The target was an anti-sigma factor antagonist from Spirochaetia, possibly a single domain of it: MQIEVRNLERASILNLKGRLDLEHVARLSESVMEALNRSQKYIVLNMIDVTDISSTGIGRILQLSRECESRGAALALSDPSAVVEYVLDLARLKDIFQIYASDQEALEKLQR

The starting nanobody, numbered sequentially like the target, was: EVQLVESGGGLVQAGGSLRLSCVASGITISDDAQAWYRQPPGNERDWVATILEDYAAYADSVKGRFTVSRDNAKNTLYLQMNSLEPEDTATYYCWDGDDKIWGQGTLVTVSS

A model of the two together, with the target as the first chain:
């Protein structure tokens, strides 16, 4: 899994590419924690290029969302790929995350 | 080999209770999502419940009557079914979100 980070004034956009599963969740955690250590208030996980996701990957995102909240920040998902949509639907986990169609929509909603 | 094996199904009268078990082998279920689905005779599989960490969700038709839980030490997922109705008659399947696999199912028949 590759992660491309774009840092804005108060937000980080993390573009996830590849597989988000047990073997790759450490890279995601490191990137989110780095953004939090930069005092970012909004973290957006762009998922357009996620080619596979496991429920362990979903559970890690939930843990990271809770960590963001504990530090006064917010985490959202954007632009989920077809496979991400499918797995979240099948697991019925879409409602536990803030999910938006684009990075821009996520930033607009999170800042409120 | 990764397997999920359901058990605990049977014939029960309306108003009765059953507890289903799903034993996992070859995988560890502690940090991923598991779900129960059911397939009524002649129908498609319907979602029943999902568990991820301390989060649990239920289909509207079973809320208040069914409880999903797991025992990580026994690598086992449970479904407690109370106040059973004839409409609950189905083959019940467990699903693991990491390997995206299903068990073979256990039949529950609720007589009126």
């Amino acid at each position: 899994m590759q992660i491309e980070v774009r840092n804005l004034e108060r937000a980080s956009i993390l573009n996830l590419k590849g597989r988000l599963d047990l073997e790759h969740v450490a890279r995601l955690s490191e990137s989110v924690m780095e953004a939090l250590n930069r005092s970012q208030k909004y973290i957006v996980l762009n998922m357009i290029d996620v080619t596979d996701i496991s429920s362990t990957g979903i559970g890690r995102i939930l843990q990271l969302s809770r960590e963001c909240e504990s530090r006064g920040a917010a985490l959202a998902l954007s632009d989920p790929s077809a496979v991400v949509e499918y797995v979240l639907d099948l697991a019925r986990l879409k409602d536990i995350f803030q999910i938006y169609a684009s990075d821009q929509e996520a930033l607009e909603k999170l800042q409120r | 080999e990764v397997q999920l094996v359901e058990s605990g199904g049977g014939l029960v009268q309306a108003g009765g209770s059953l507890r289903l078990s799903c034993v996992a082998s070859g995988i560890t279920i502690s940090d991923d999502a598991q779900a129960w689905y059911r397939q009524p005779p002649g129908n498609e599989r319907d979602w029943v419940a999902t568990i991820l960490e301390d989060y649990a969700a239920y289909a509207d038709s079973v809320k208040g009557r069914f409880t999903v839980s797991r025992d990580n030490a026994k690598n086992t997922l449970y479904l407690q079914m109370n106040s059973l109705e004839p409409e609950d008659t189905a083959t019940y399947y467990c699903w693991d979100g990491d390997d995206k696999i299903w068990g073979q199912g256990t039949l529950v028949t609720v007589s009126s």

Nothing was tested at the bench; all structures and effects on binding are model predictions.

The modeled complex suggested that Asp32Ile + Ala33Ser + Gly97Gln + Asp98Asn greatly loosened binding relative to the starting template. The binder's CDR1 and CDR3 had converged on the target's Ser54, Ser55 and Thr56, with Asp98 hydrogen-bonding to each. The mutant could not be placed reliably. Losing the carboxylate at 98 may have mattered, but no change was isolated.

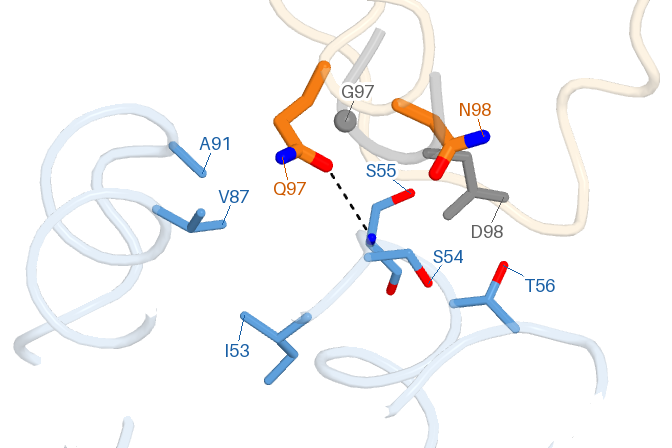
Asp98Asn and Gly97Gln are shown near the target's Ser54, Ser55 and Thr56, with old side chains gray, new ones orange and target residues blue. Only one of the repeated predictions is pictured each time, with dashes for its possible hydrogen bonds; the text goes by what most predictions agree on, which may be fewer bonds.

Leu52Tyr was predicted to be affinity-lowering. In CDR2, Leu52 had rested against the target's Gly59, Leu62 and Leu93. The mutant's position on the target was uncertain, so one could only infer that this nonpolar patch suited leucine better than a larger, rigid ring.

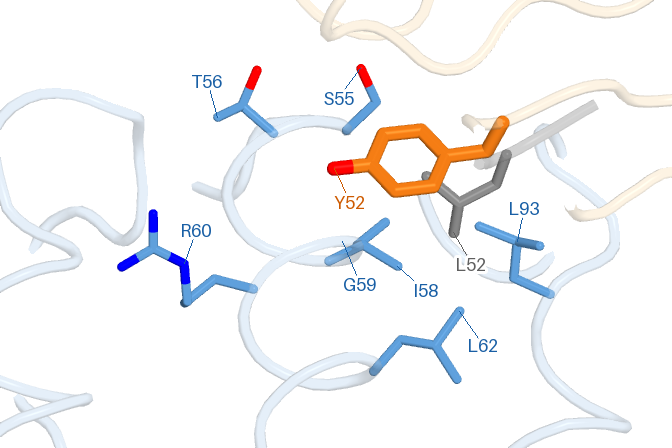
Leu52Tyr is shown with the target's Gly59, Leu62 and Leu93.

Introducing Asp31Ser + Ala33Arg + Leu52Asn + Glu53Tyr was expected to lower binding sharply. It put a polar amide in place of the binder's Leu52 and removed the charge that had paired Glu53 with the target's Arg66. No dependable complex emerged to show which change was costly.

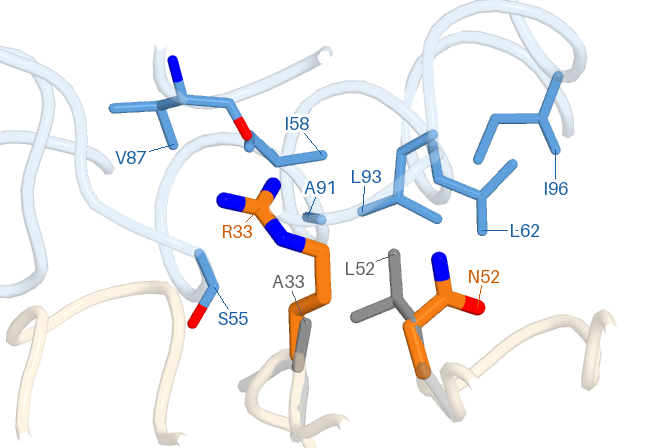
Leu52Asn and Ala33Arg are overlaid on the template's pose, near the target's Ser55, Ile58 and Leu93.

Predicted affinity for Asp32Ala went up, and this mutant became the template. The CDR1 aspartate had pressed against the target's Ser55 and Thr56 without hydrogen-bonding to them, whereas alanine only grazed them. Removing a carboxylate that had no partner may have spared the cost of stripping away its water. The binder's Trp102 also reached the target's Leu90, although Leu52 lost the target's Leu62 and Asp98 its bond to Ser54.

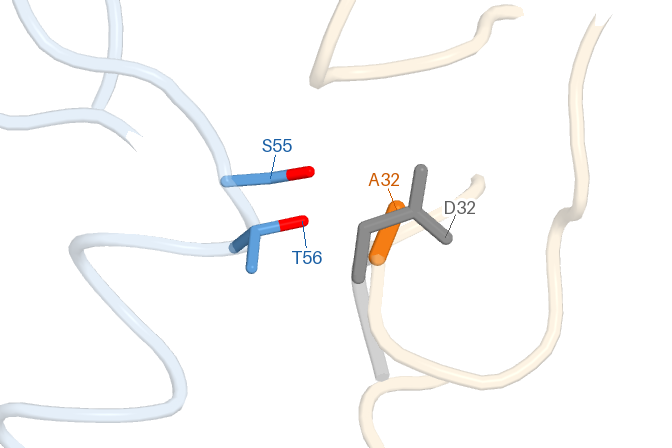
Asp32Ala is shown beside the target's Ser55 and Thr56.

The modeled interaction of Ala33Gly + Asp54Pro + Tyr55Arg + Gly97Ser lost much of the template's strength. In CDR2, Asp54 had formed a salt bridge with the target's Arg66, and Tyr55 had covered the target's Leu93 and Ile96. Trading an acid for proline and adding a base near Arg66 could have been unfavorable, but the pose was too uncertain to tell.

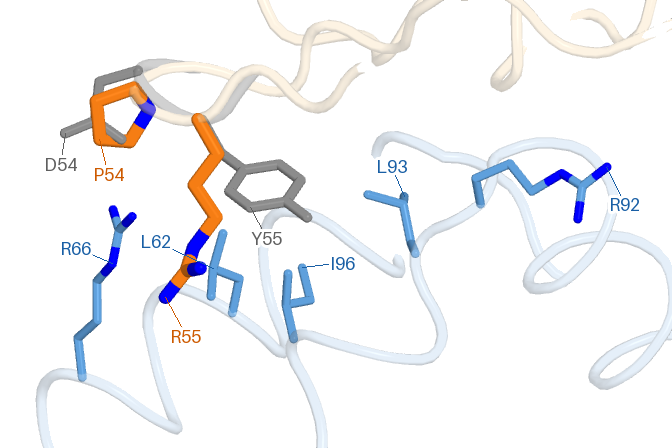
Tyr55Arg and Asp54Pro are overlaid on the template's pose, near the target's Arg66, Leu93 and Ile96.

The computed affinity conferred by Thr50Lys trailed the template's by a wide margin. This CDR2 threonine had hydrogen-bonded to the backbone of the target's Ala91 and touched Leu93. Lysine reached instead to the target's Arg92 and made a salt bridge with Asp95. Meanwhile, the binder's Asp54 lost the target's Arg66, Glu53 its packing on Gln63, and Tyr55 its contact with Leu93. The new ion pair apparently came at the price of unseating the loop.

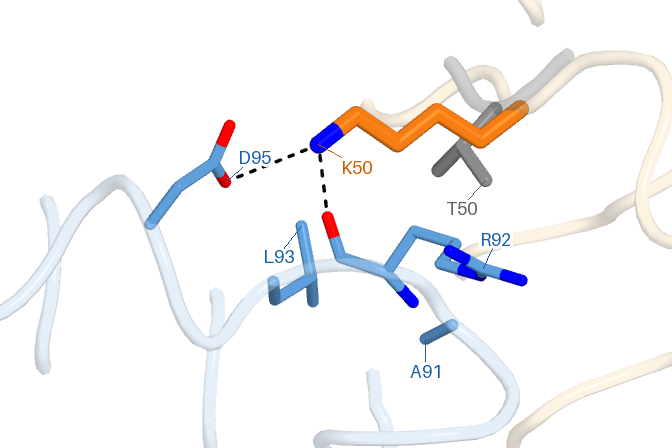
Thr50Lys is shown with the target's Ala91, Arg92, Leu93 and Asp95.

Modeling suggested that Asp98His left binding far looser than the template's. The CDR3 aspartate had hydrogen-bonded to the side chains and backbone of the target's Ser55 and Thr56. These lie at the start of a helix, where exposed amide groups favor a compact, negative acceptor. Histidine probably could not fill that role, and the mutant found no convincing pose.

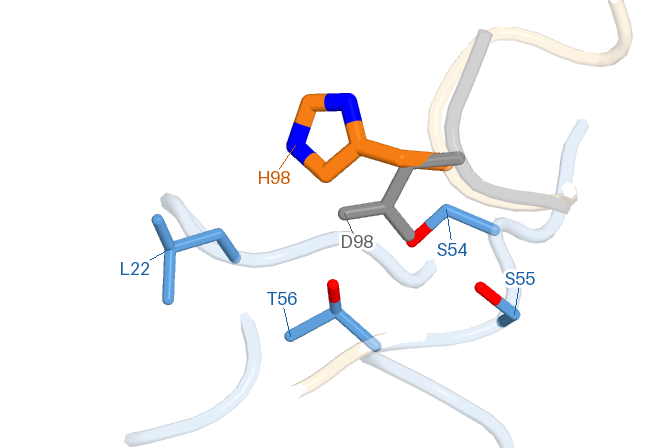
Asp98His is shown with the target's Ser54, Ser55 and Thr56.

Asp31Gly + Ala32Arg + Ala33Ile + Tyr55Val was predicted to be strongly affinity-lowering. CDR1 gained contact: Arg32 leaned on the target's Ser55, and Ile33 kept the backbone bond to that serine while reaching Ile58 and Leu93. In CDR2, however, Val55 gave up tyrosine's packing on the target's Leu93 and Ile96, Leu52 lost Leu93, and Glu53 lost Gln63. A bulkier CDR1 may have displaced its neighbor, though the changes could not be separated.

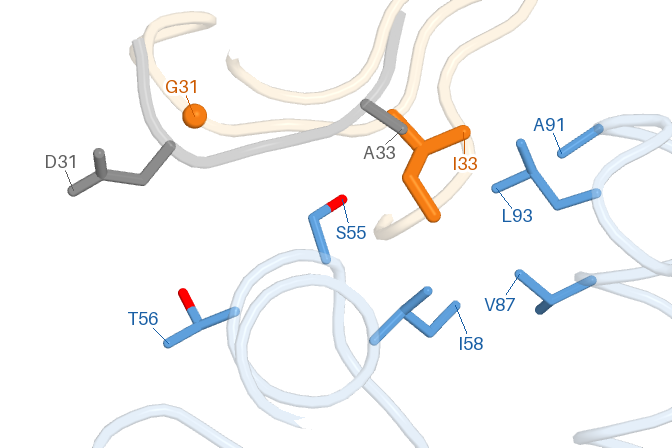
Ala33Ile and Asp31Gly are shown near the target's Ser55, Thr56, Ile58 and Leu93.

Introducing Trp95Phe was expected to lower binding. The CDR3 tryptophan had spanned the target's Leu90 and Ala91, while phenylalanine reached only Leu90. The binder's Tyr37 and Thr50 also lost packing, and Gly97 lost its backbone bond to the target's Ser55. The larger ring seemed to support the surrounding contacts as well as its own.

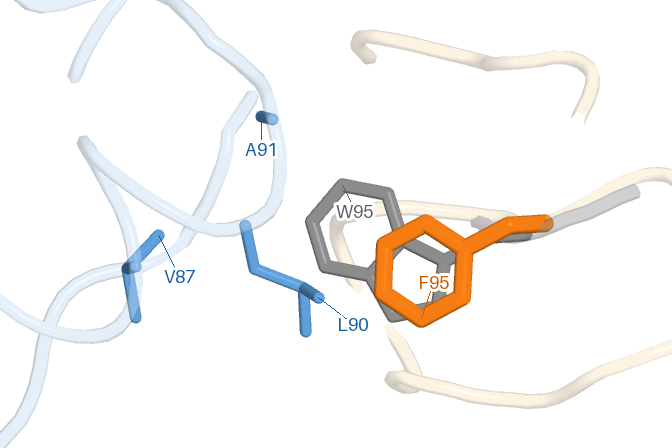
Trp95Phe is shown with the target's Val87, Leu90 and Ala91.

Predicted affinity for Leu52Ile went down. Isoleucine kept leucine's contacts with the target's Gly59 and Leu93 and even added Ile58, so the contacts did not explain the decline. Branching closer to the backbone may have fitted CDR2 less well.

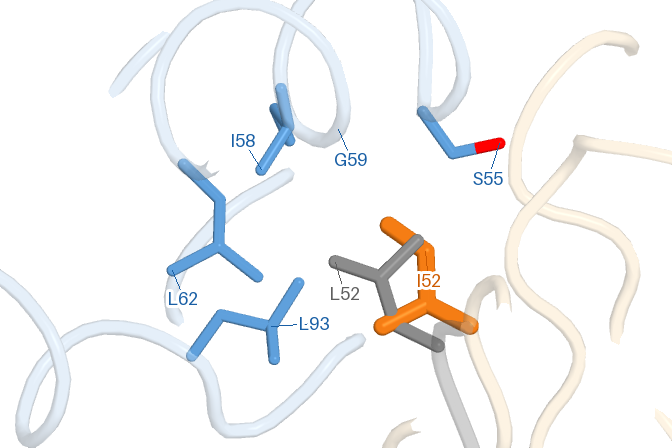
Leu52Ile is shown with the target's Ile58, Gly59 and Leu93.

The modeled interaction of Asp31Gly + Ala32Arg + Ala33Val + Tyr55Val was far weaker than the template's. The binder's Arg32 lay against the target's Ser55, Val33 against Ser55 and Leu93, and Val55 against Leu62. As in the Ile33 version, the binder's Leu52 lost the target's Leu93. Here the backbones of Gly97 and Asp98 in CDR3 also let go of the target's Ser55. Shortening residue 33 did not rescue this combination.

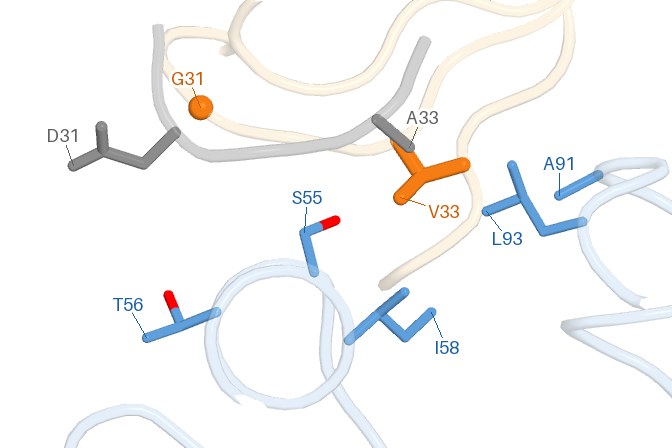
Ala33Val and Asp31Gly are shown near the target's Ser55, Thr56 and Leu93.

The computed affinity conferred by Glu53Leu exceeded the template's, and the change was carried forward alongside Asp32Ala. The CDR2 glutamate had hydrogen-bonded to the target's Gln63. Leucine gave up that bond but packed against both Gln63 and Gly59. Glycine leaves a bare patch on a helix, and covering it with a nonpolar side chain was plausibly worth more than the polar contact. The binder's Leu52 also gained the target's Ile58, and Asp98 recovered its bond to Ser54.

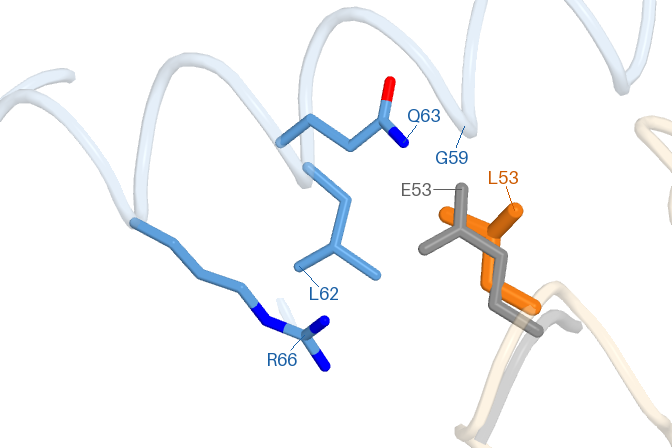
Glu53Leu is shown with the target's Gly59, Leu62, Gln63 and Arg66.

The modeled complex suggested that Ala33Val alone loosened binding relative to the new template. Valine touched the target's Ile58 and Leu93 but lost the backbone hydrogen bond that alanine had made to Ser55. The binder's Leu52 and Leu53 both shifted from the target's Gly59 toward Leu62. As in the Val33 and Ile33 combinations, extra bulk here appeared to compete with Leu52 for the same surface.

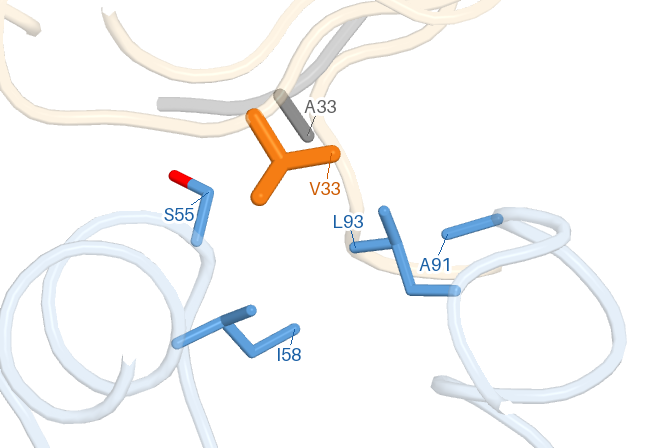
Ala33Val is shown with the target's Ser55, Ile58 and Leu93.

Leu52Arg was predicted to be heavily affinity-lowering. Where leucine had sat on the target's Ile58, Gly59 and Leu93, arginine merely brushed Gly59 and Leu62. The binder's Thr50 and Leu53 lost their packing too, and a new contact between its Lys100 and the target's Tyr86 did not compensate. A long, charged side chain was presumably a poor match for this nonpolar patch.

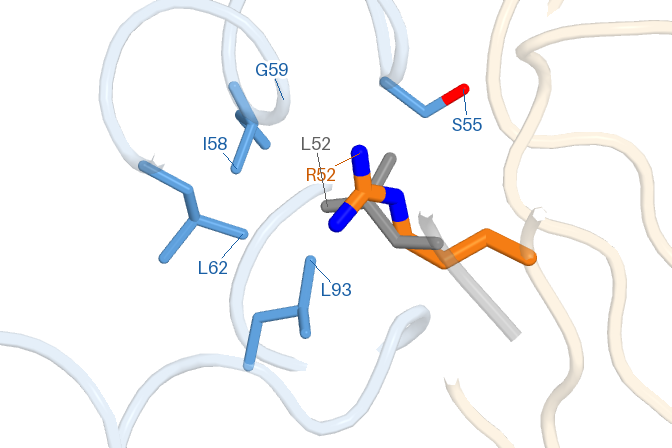
Leu52Arg is shown with the target's Ile58, Gly59, Leu62 and Leu93.

Introducing Asp98His, now on the Leu53 template, was expected to lower binding steeply. This time the mutant could be placed. Histidine kept only the bond from its own backbone to the target's Ser55, losing the aspartate's side-chain network with Ser54, Ser55 and Thr56. That supported the view that the carboxylate itself was the anchor.

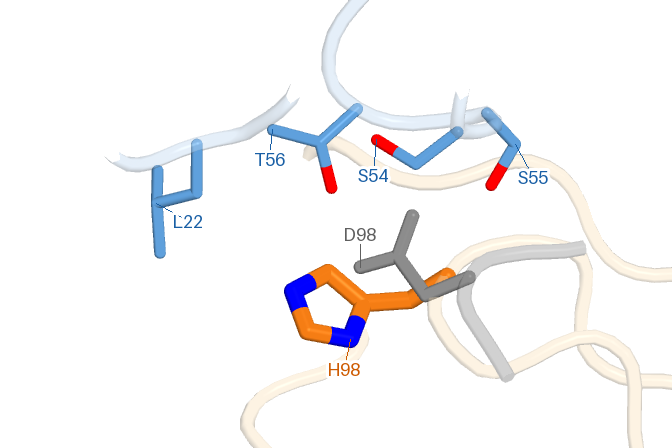
Asp98His is shown with the target's Leu22, Ser54, Ser55 and Thr56.

Predicted affinity for Asp31Gly + Tyr55Val + Ala57Lys + Gly97Leu went up, and this mutant became the template. In CDR2, Ala57 had made no steady contact, whereas lysine lay along the target's Leu93 and formed a salt bridge with Asp95. In CDR3, Leu97 traded glycine's backbone bond to the target's Ser55 for packing on Ala91, and Asp98 settled against Ser54 and Ser55. The binder's Gly31 remained peripheral, and Val55 only skimmed the surface tyrosine had covered. Its Tyr37 lost the target's Leu90, and Thr50 lost Leu93. Since Asp31Gly and Tyr55Val had also appeared in poor mutants, Lys57 and Leu97 were the likelier contributors, but neither was tested alone.

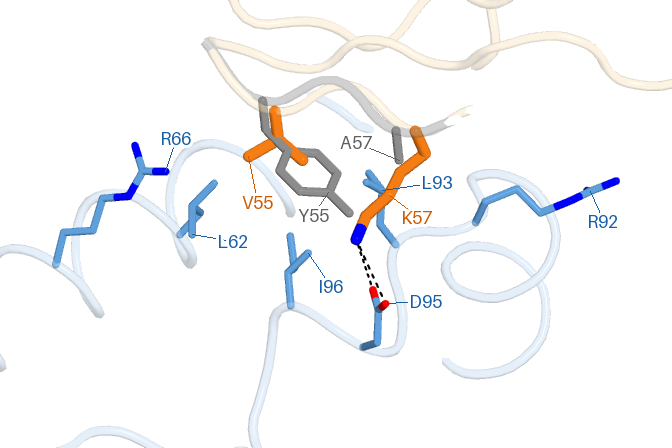
Tyr55Val and Ala57Lys are shown with the target's Leu62, Arg66, Leu93, Asp95 and Ile96.

The best design overall thus carried Asp31Gly + Asp32Ala + Glu53Leu + Tyr55Val + Ala57Lys + Gly97Leu. It had a confidently modeled interface and was predicted to bind far better than the starting nanobody.

Its sequence was: EVQLVESGGGLVQAGGSLRLSCVASGITISGAAQAWYRQPPGNERDWVATILLDVAKYADSVKGRFTVSRDNAKNTLYLQMNSLEPEDTATYYCWDLDDKIWGQGTLVTVSS

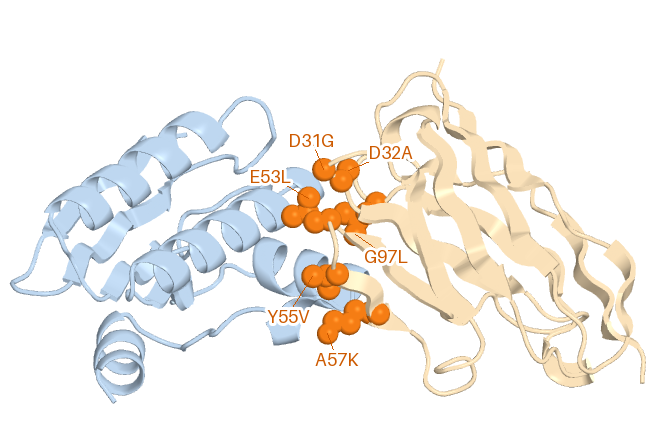
The whole final complex is shown with the target pale blue, the binder pale orange and the side chains that differ from the start as orange spheres.

The predictions favored a polar anchor beside a closely fitted nonpolar surface. The anchor was the binder's Asp98 at the target's Ser54 to Thr56, accompanied by small alanines at binder positions 32 and 33. The target's Ile58, Gly59, Gln63 and Leu93 were best covered by leucines at binder positions 52 and 53. Around the target's Leu90 to Arg92, the models preferred the binder's large Trp95 and short Thr50, with framework Trp47 resting on Arg92. At the edges, the binder's Asp54 paired with the target's Arg66 and Lys57 with Asp95, although the evidence for Asp54, Lys57 and Leu97 came only from combined changes.

On the binder, the predictions argued against histidine at 98, added bulk at 33, an acid at 32, a smaller ring at 95 and any of the replacements tried for Leu52. They also disfavored reaching the target's Asp95 with a lysine at 50, because a new contact was of little use when it displaced those around it.